# Mutating a minibinder against an HNH/Endo VII nuclease toxin domain protein

The target is the HNH/Endo VII superfamily nuclease toxins domain-containing protein from Rotaria sordida.

Target sequence: MCGRKSRPDTDKPTFNNKADTSSTYRSEALNKAKDANGIARAQSPKSTTYVPEIRHGSPTGNKLRQYGYASQTGGSVTIRQDPATKYPDGESQKPHFNAGQTDEKLDQHHYFEKTNKK

Starting binder sequence: QLPSPEEYEARLYEARRFLADLAESLGRPLGRASGMSFREFRRRYADTLRDYLFSEQEIRVIERVYNQ

The predicted pose of the binder on its target:
Amino acid sequence: MCGRKSRPDTDKPTFNNKADTSSTYRSEALNKAKDANGIARAQSPKSTTYVPEIRHGSPTGNKLRQYGYASQTGGSVTIRQDPATKYPDGESQKPHFNAGQTDEKLDQHHYFEKTNKK
Amino acid sequence: QLPSPEEYEARLYEARRFLADLAESLGRPLGRASGMSFREFRRRYADTLRDYLFSEQEIRVIERVYNQ
Repeated sequence: MCGRKSRPDTDKPTFNNKADTSSTYRSEALNKAKDANGIARAQSPKSTTYVPEIRHGSPTGNKLRQYGYASQTGGSVTIRQDPATKYPDGESQKPHFNAGQTDEKLDQHHYFEKTNKK
Repeated sequence: QLPSPEEYEARLYEARRFLADLAESLGRPLGRASGMSFREFRRRYADTLRDYLFSEQEIRVIERVYNQ
């Protein structure tokens, strides 16, 4: 019965996900993603890469930029920037960072509205 | 030193998206139509470029897109 929608990682909206956050600005959202994953706000990523966006096992044609970090608690964390998205059922997502342990599902969403404070 | 064609295309997509998103966030055009040179743009929005952690290679691709 649990036929989930085709979203790549989670069906959670921002208001009901315990790891999800919302911010006005991209920089705030990135800082919250770092906070949630044991990464100091001033810490530089160990890598920046581009990956194809995949839906239903197939590339969409979009490229997503992501940061790789070492966590202060050990292990690796990936933070990927995803664009605003409309789903087939008419629902939409704000632009956000997907974050989580590298090579696992990036379950956290850190939403933002605007790229630049000023 | 030259990126693969695939890497270069990804940088182009990101540069276009970045400039479009920033223009929307600022409520003003960017690029040649803005009347602001890329040098002035880079200086004025240095903090934003730093926040994105763009490499110098990525900055050069952004400049190319900016001047189209």

Every structure and every effect on binding described here comes from a computer model's prediction, not from measurement.

## p.Arg11Gln and p.Tyr52Gln

Q: What happens when glutamine replaces both Arg11, in the binder's first helix, and Tyr52, in its second?

A: The pair is predicted to weaken binding greatly, so the starting design remains the incumbent, the best so far. There, Arg11 rests against target Tyr50, while Tyr52 lies against target Arg26 and hydrogen-bonds through its backbone to target Arg65 and Tyr67. The variant cannot be placed reliably on the target. Lost packing is a plausible cause, but either mutation could be responsible.

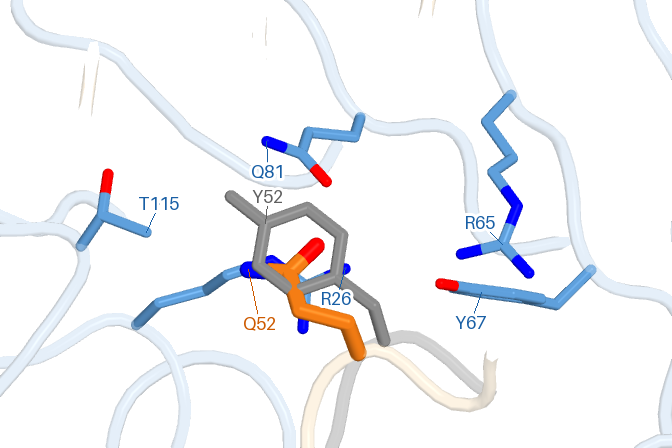
The p.Tyr52Gln site, with the old side chain in gray, the new one in orange, and target Arg26, Arg65, Tyr67, Gln81 and Thr115 in blue. Dashes in these pictures mark polar contacts in a single prediction; only those that persist from model to model count as bonds in the text.

## p.Asp21Leu and p.Leu26Phe

Q: How does the binder fare with a charge removed and a ring added late in helix 1?

A: It is far less likely to bind, by the model. Before and after, binder position 21 only grazes target Thr115, and position 26 only grazes target Asn116 and Lys118. The added hydrophobic surface thus finds little to cover, while the binder shifts and its Arg11 loses contact with target Tyr50. Neither mutation is kept.

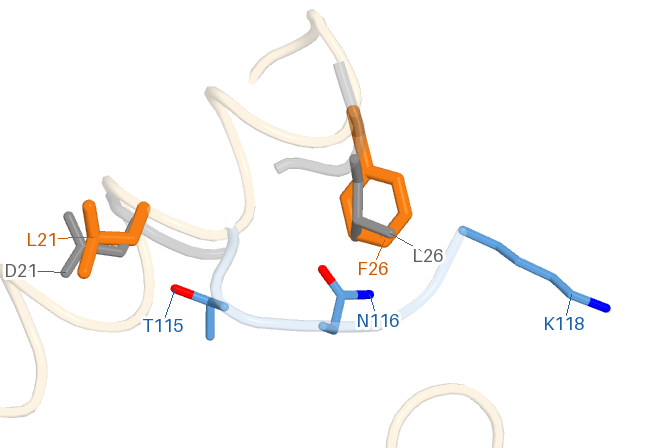
The p.Asp21Leu and p.Leu26Phe mutations with target Thr115, Asn116 and Lys118.

## p.Ala10Phe and p.Leu22Thr

Q: What comes of making one helix 1 residue bulky and another polar?

A: Together they are expected to hurt badly, and are dropped. Binder Ala10 sits against target Tyr50 and Lys63, whereas phenylalanine meets target Asn62 and Lys63. Binder position 22 trades packing against target Asn116 for a hydrogen bond to target Thr115. Either loss of packing might matter, and this variant cannot separate them.

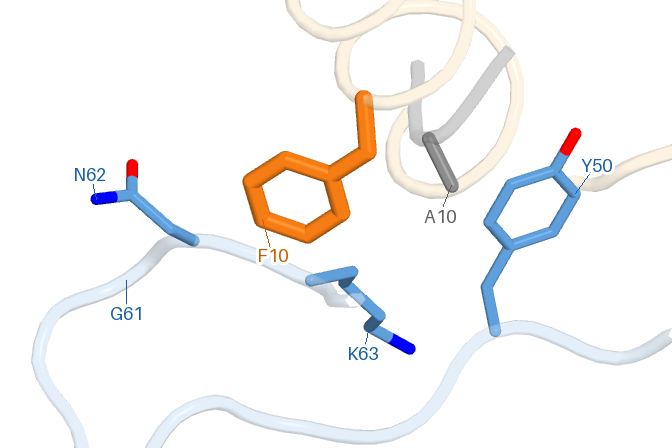
The p.Ala10Phe mutation with target Tyr50, Gly61, Asn62 and Lys63.

## p.Asp51Glu

Q: What does a longer acidic side chain do in helix 2?

A: It is predicted to be tolerated, without displacing the incumbent. Binder position 51 hydrogen-bonds to target Arg26 through its backbone, which aspartate and glutamate supply equally well.

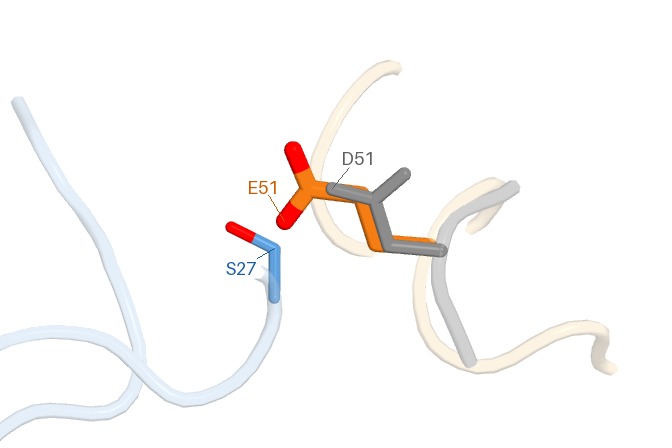
The p.Asp51Glu mutation beside target Ser27.

## p.Arg11Met and p.Leu53Phe

Q: What about methionine in helix 1, with phenylalanine in the loop after helix 2?

A: This variant is predicted to strengthen binding and becomes the incumbent. Binder Met11 keeps arginine's contact with target Tyr50, without the charge. Binder Phe53 retains leucine's packing against target Pro45 and Tyr67 and its backbone hydrogen bond to target Arg65, and also reaches target Ser44. Elsewhere, binder Leu26 settles against target Asn116. Aromatic rings often pair well with proline and tyrosine, which may explain the gain, though neither mutation is tested alone.

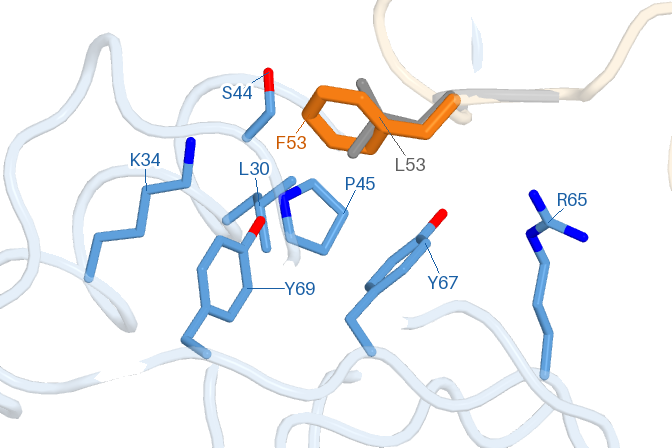
The p.Leu53Phe mutation among target residues including Ser44, Pro45, Arg65 and Tyr67.

## p.Ser25Asp

Q: How does a negative charge fare late in helix 1?

A: Predicted binding is about the same, so serine stays. Both residues touch target Lys114 and hydrogen-bond to the backbone of target Thr115. Aspartate bonds further with that threonine, and binder Thr48 gains a hydrogen bond to target Asn116. However, binder Leu22, Leu26 and Tyr52 lose packing along this end of the target, perhaps cancelling the gains.

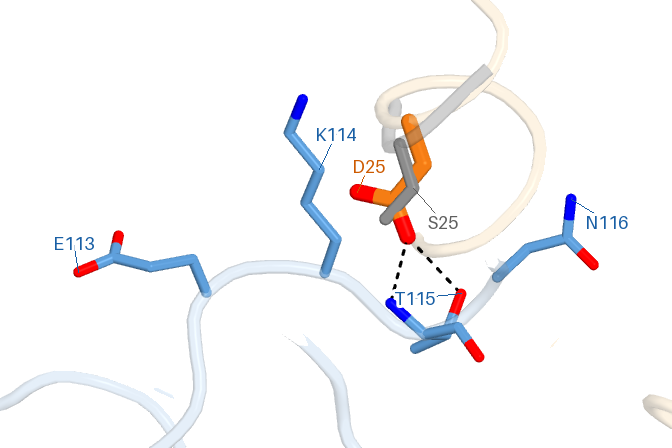
The p.Ser25Asp mutation with target Glu113, Lys114, Thr115 and Asn116.

## p.Phe54Glu

Q: What follows when an aromatic residue in the binder's loop becomes acidic?

A: The mutation is predicted to destabilize the complex severely and is discarded. Binder Phe54 lies against target Arg65, and with glutamate the model finds no dependable arrangement. An acid might seem a natural partner for arginine, but the result suggests that this spot needs the ring's broad, nonpolar surface.

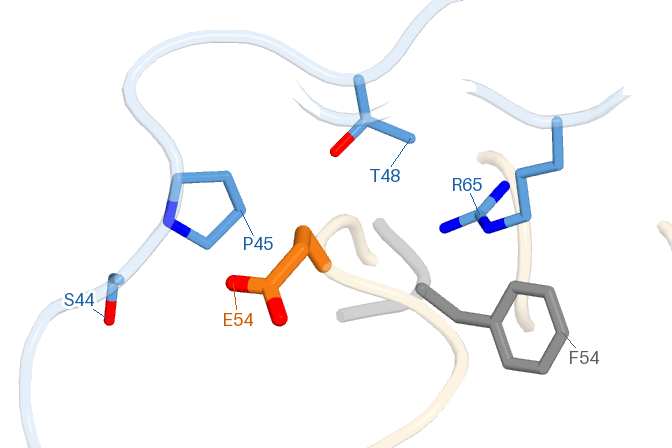
The p.Phe54Glu variant laid onto the incumbent's pose, with target Ser44, Pro45, Thr48 and Arg65.

## p.Glu14Ile

Q: What if a glutamate in the middle of helix 1 becomes a branched hydrophobic residue?

A: The swap is expected to help, and it joins the incumbent. Binder Glu14 leans on target Tyr50 and Arg65 without forming a salt bridge. Isoleucine keeps those neighbours and adds target Leu64. Binder Glu7 also gains packing with target Tyr50, as does binder Tyr13 with target Lys63, and binder Ser25 hydrogen-bonds to target Asn116. A nonpolar side chain probably suits these target strands better than a carboxylate, which is costly to shield from water.

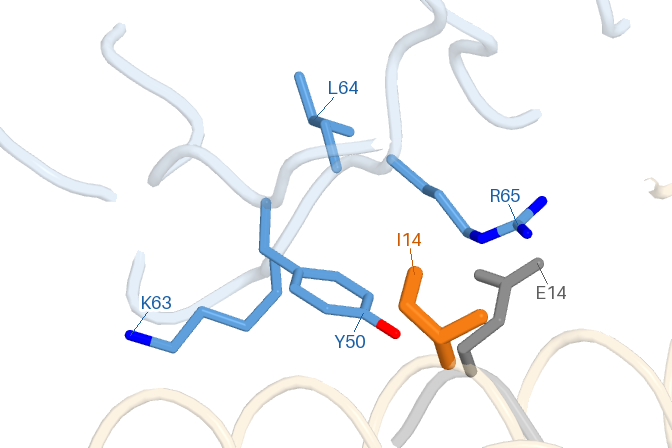
The p.Glu14Ile mutation with target Tyr50, Lys63, Leu64 and Arg65.

## p.Arg17Phe and p.Leu22His

Q: How do two new rings in helix 1 affect the complex?

A: They are predicted to weaken binding, and the incumbent stands. Binder position 17 touches target Pro83 either way. Binder His22 gives up leucine's packing against target Thr115 and Asn116 for a hydrogen bond to the latter. Binder Asp21 gains a hydrogen bond to target Thr115, but binder Ser25 loses packing with target Lys114 and Thr115. As with threonine at 22, polar bonds may compensate poorly for lost packing, though the accompanying mutation could be at fault.

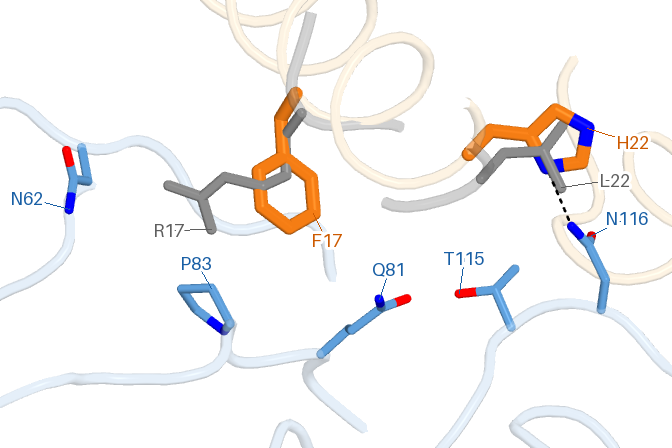
The p.Arg17Phe and p.Leu22His mutations with target Asn62, Gln81, Pro83, Thr115 and Asn116.

## p.Glu58Thr

Q: What is the effect of a shorter, neutral residue in helix 3?

A: It is predicted to be highly damaging, so glutamate stays. Binder Glu58 forms a hydrogen bond with target Tyr50 and a salt bridge with target Arg65. Threonine lacks both the charge and the reach, which likely explains why the model no longer settles on a complex.

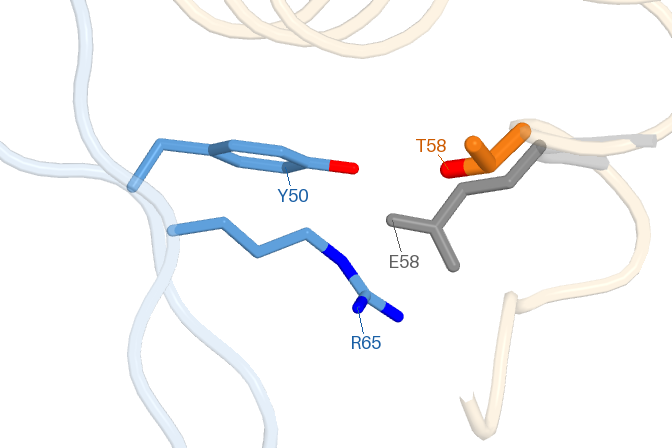
The p.Glu58Thr variant superimposed on the incumbent's pose, with target Tyr50 and Arg65.

## p.Leu22Val and p.Glu58Arg

Q: How does a smaller side chain in helix 1 combine with a charge reversal in helix 3?

A: By the model, this variant is much less likely to bind, and it is set aside. No trustworthy placement emerges. Arginine at binder position 58 would face target Arg65 with a like charge, presumably turning attraction into repulsion. Trimming binder Leu22, which rests on target Thr115 and Asn116, may add to the harm.

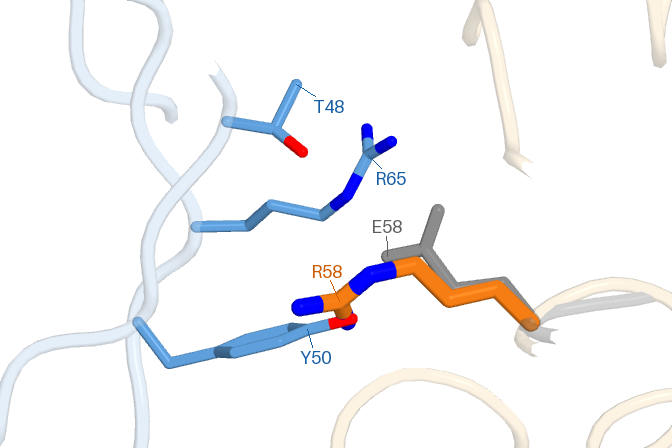
The p.Glu58Arg mutation overlaid on the incumbent's pose, with target Thr48, Tyr50 and Arg65.

## p.Tyr52His

Q: What does a smaller ring do at the end of helix 2?

A: It is expected to neither help nor hurt, and tyrosine is retained. Binder His52 preserves the backbone hydrogen bonds to target Arg65 and Tyr67 and still lies against target Arg26, now hydrogen-bonding to it too. It loses contact with target Thr115, which binder Phe18 picks up, while binder Ser25 loosens its hold on target Thr115 and Asn116. Either ring seems adequate beside the target's Arg26.

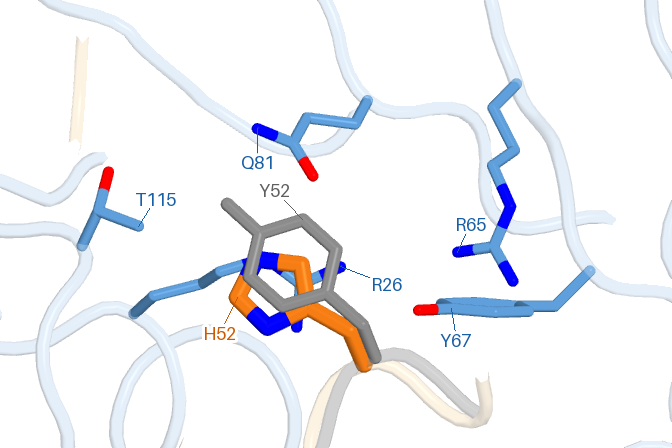
The p.Tyr52His mutation with target Arg26, Arg65, Tyr67, Gln81 and Thr115.

## p.Asp51Ile

Q: What happens when this helix 2 aspartate turns hydrophobic?

A: The modelled complex is about as stable as before, and the incumbent holds. The backbone hydrogen bond to target Arg26 survives, as it does with glutamate, suggesting that the side chain matters little. Elsewhere, binder Thr48 engages target Asn116, while binder Leu22 and Ser25 shed some contacts along that end of the target.

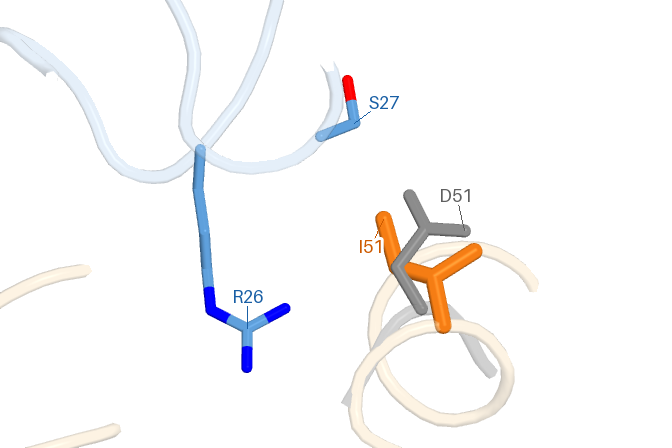
The p.Asp51Ile mutation beside target Arg26 and Ser27.

## p.Ala10Ile

Q: How does a larger, branched side chain fare at this helix 1 position?

A: Isoleucine is predicted to be tolerated, but is not adopted. It touches target Tyr50 and Lys63 just as alanine does. There appears to be room for some extra bulk, though it brings no new partner.

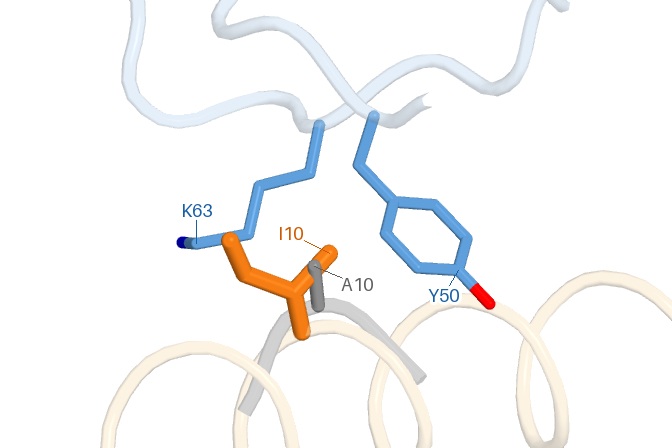
The p.Ala10Ile mutation with target Tyr50 and Lys63.

## p.Glu7Asp

Q: What comes of shortening an acid early in helix 1?

A: Predicted binding hardly moves, and glutamate remains. Binder Glu7 rests against target Tyr50, which aspartate only brushes, so this contact probably contributes little.

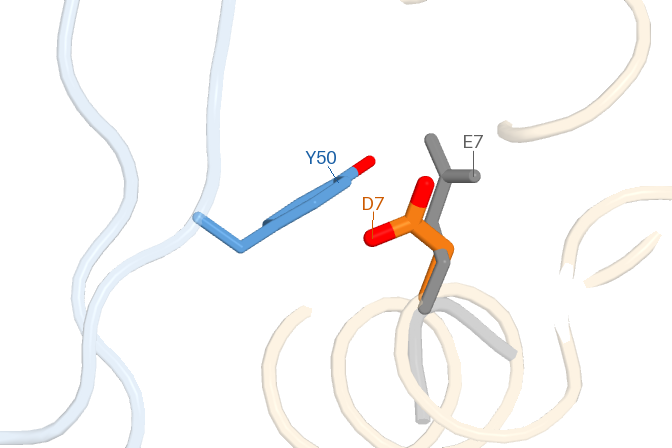
The p.Glu7Asp mutation beside target Tyr50.

## p.Ile14Pro

Q: What does proline do in the middle of helix 1?

A: The variant is about as likely to bind, by the model, and isoleucine stays. Binder Pro14 still covers target Tyr50 and Arg65, exchanging target Leu64 for Lys63. Binder Tyr13 moves from target Asn62 and Lys63 to Leu64, possibly compensating, and binder Glu7 leaves target Tyr50. Proline usually strains a helix, and the contacts do not explain why no such cost appears.

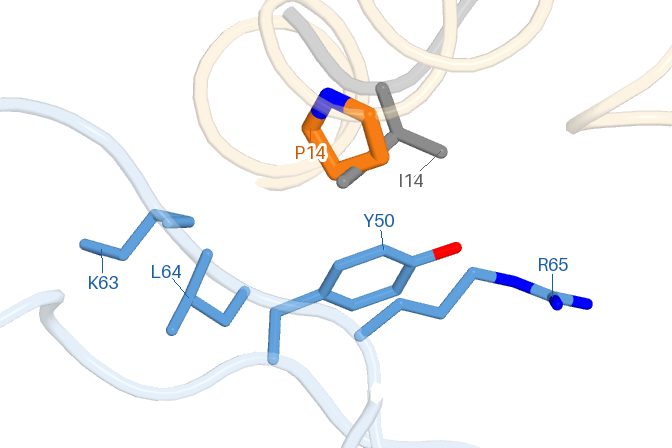
The p.Ile14Pro mutation with target Tyr50, Lys63, Leu64 and Arg65.

## p.Ile14Val and p.Arg17Glu

Q: What if helix 1 takes both a smaller hydrophobic residue and a reversed charge?

A: The pair is predicted to be roughly neutral, leaving the incumbent in place. Binder Val14 holds target Tyr50 and Arg65 but misses Leu64. Binder position 17 loses target Pro83 and finds no lasting partner, and binder Glu7 again leaves target Tyr50. These lost contacts all appear dispensable.

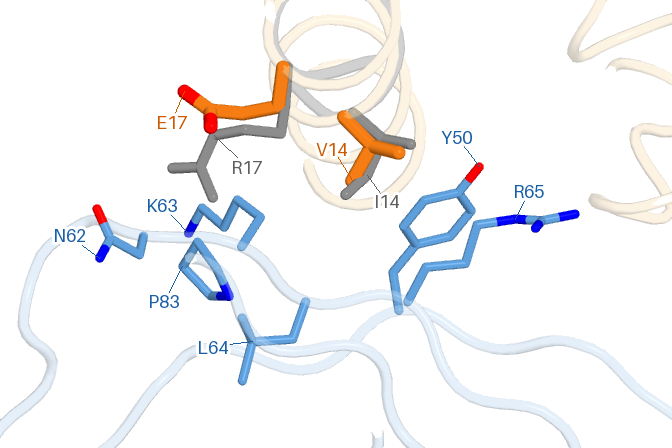
The p.Ile14Val and p.Arg17Glu mutations with target residues including Tyr50, Leu64, Arg65 and Pro83.

## p.Leu26Ile

Q: What is the effect of moving a side chain's branch point late in helix 1?

A: No real change in binding is expected, and leucine is kept. Either residue merely skims target Asn116, so the difference in shape probably has little to act on.

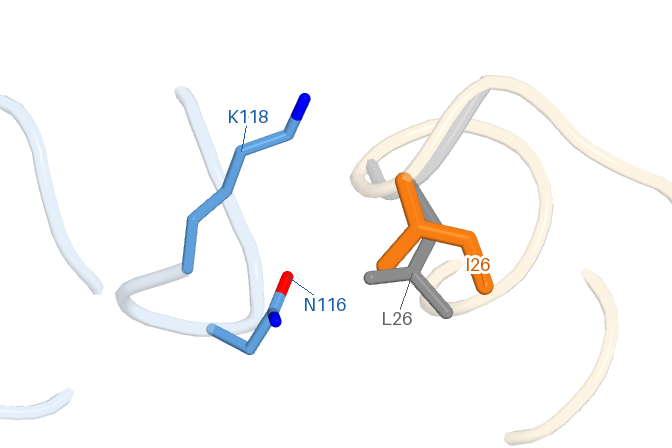
The p.Leu26Ile mutation with target Asn116 and Lys118.

## p.Glu7Lys and p.Glu58Leu

Q: What follows when glutamates in helices 1 and 3 become lysine and leucine?

A: The combination is predicted to destabilize the complex sharply and is rejected. The model cannot position this binder with confidence. Leucine can make neither the hydrogen bond to target Tyr50 nor the salt bridge to target Arg65, a likely cause given the other results at binder position 58. Replacing binder Glu7, also next to target Tyr50, may contribute.

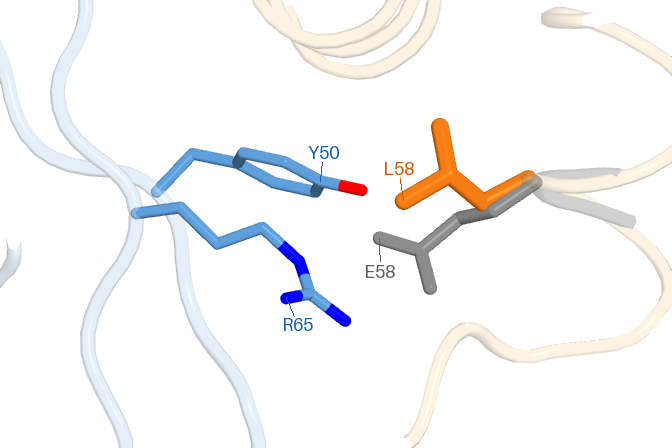
The p.Glu58Leu mutation laid onto the incumbent's pose, with target Tyr50 and Arg65.

## The design with p.Arg11Met, p.Glu14Ile and p.Leu53Phe

The best design overall carries these three mutations and, by the model, is far more likely to bind than the starting design, with a confidently predicted interface.

Final binder sequence: QLPSPEEYEAMLYIARRFLADLAESLGRPLGRASGMSFREFRRRYADTLRDYFFSEQEIRVIERVYNQ

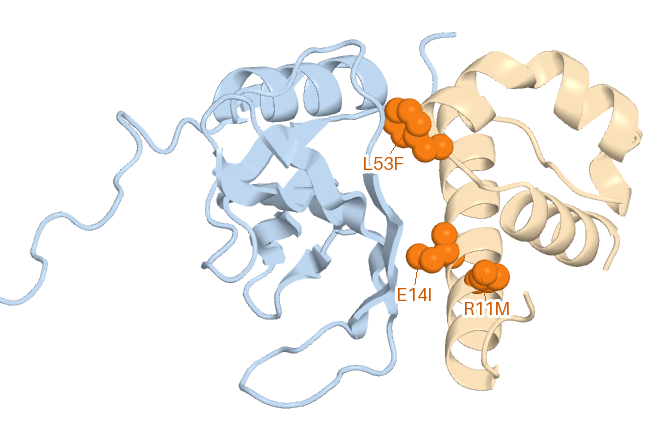
The whole final complex, with the target in pale blue, the binder in pale orange, and the side chains from p.Arg11Met, p.Glu14Ile and p.Leu53Phe as orange spheres.

## What this target wants from a binder

The predictions favor a binder built around target Tyr50 and Arg65. Binder Glu58 supplies their polar partner, and binder Phe54 lays a ring against the arginine. Binder position 14 covers both and does better when nonpolar: isoleucine improves on glutamate, and variants carrying proline or valine keep pace.

Around this core, the predictions favor binder Met11 against target Tyr50 together with binder Phe53 against target Ser44, Pro45 and Tyr67, although their separate shares are unknown. Binder position 52 accepts a tyrosine or histidine ring beside target Arg26. Binder position 51 acts through its backbone and is permissive, while positions 7, 10, 25 and 26 tolerate the single mutations tried without benefiting.

The clearest things to avoid in the binder are replacing Glu58 and making Phe54 acidic. Paired mutations also suggest caution about glutamine at 11 and 52, extra hydrophobic bulk at 21 and 26, phenylalanine at 10 or 17, and trading the packing of Leu22 for a hydrogen bond.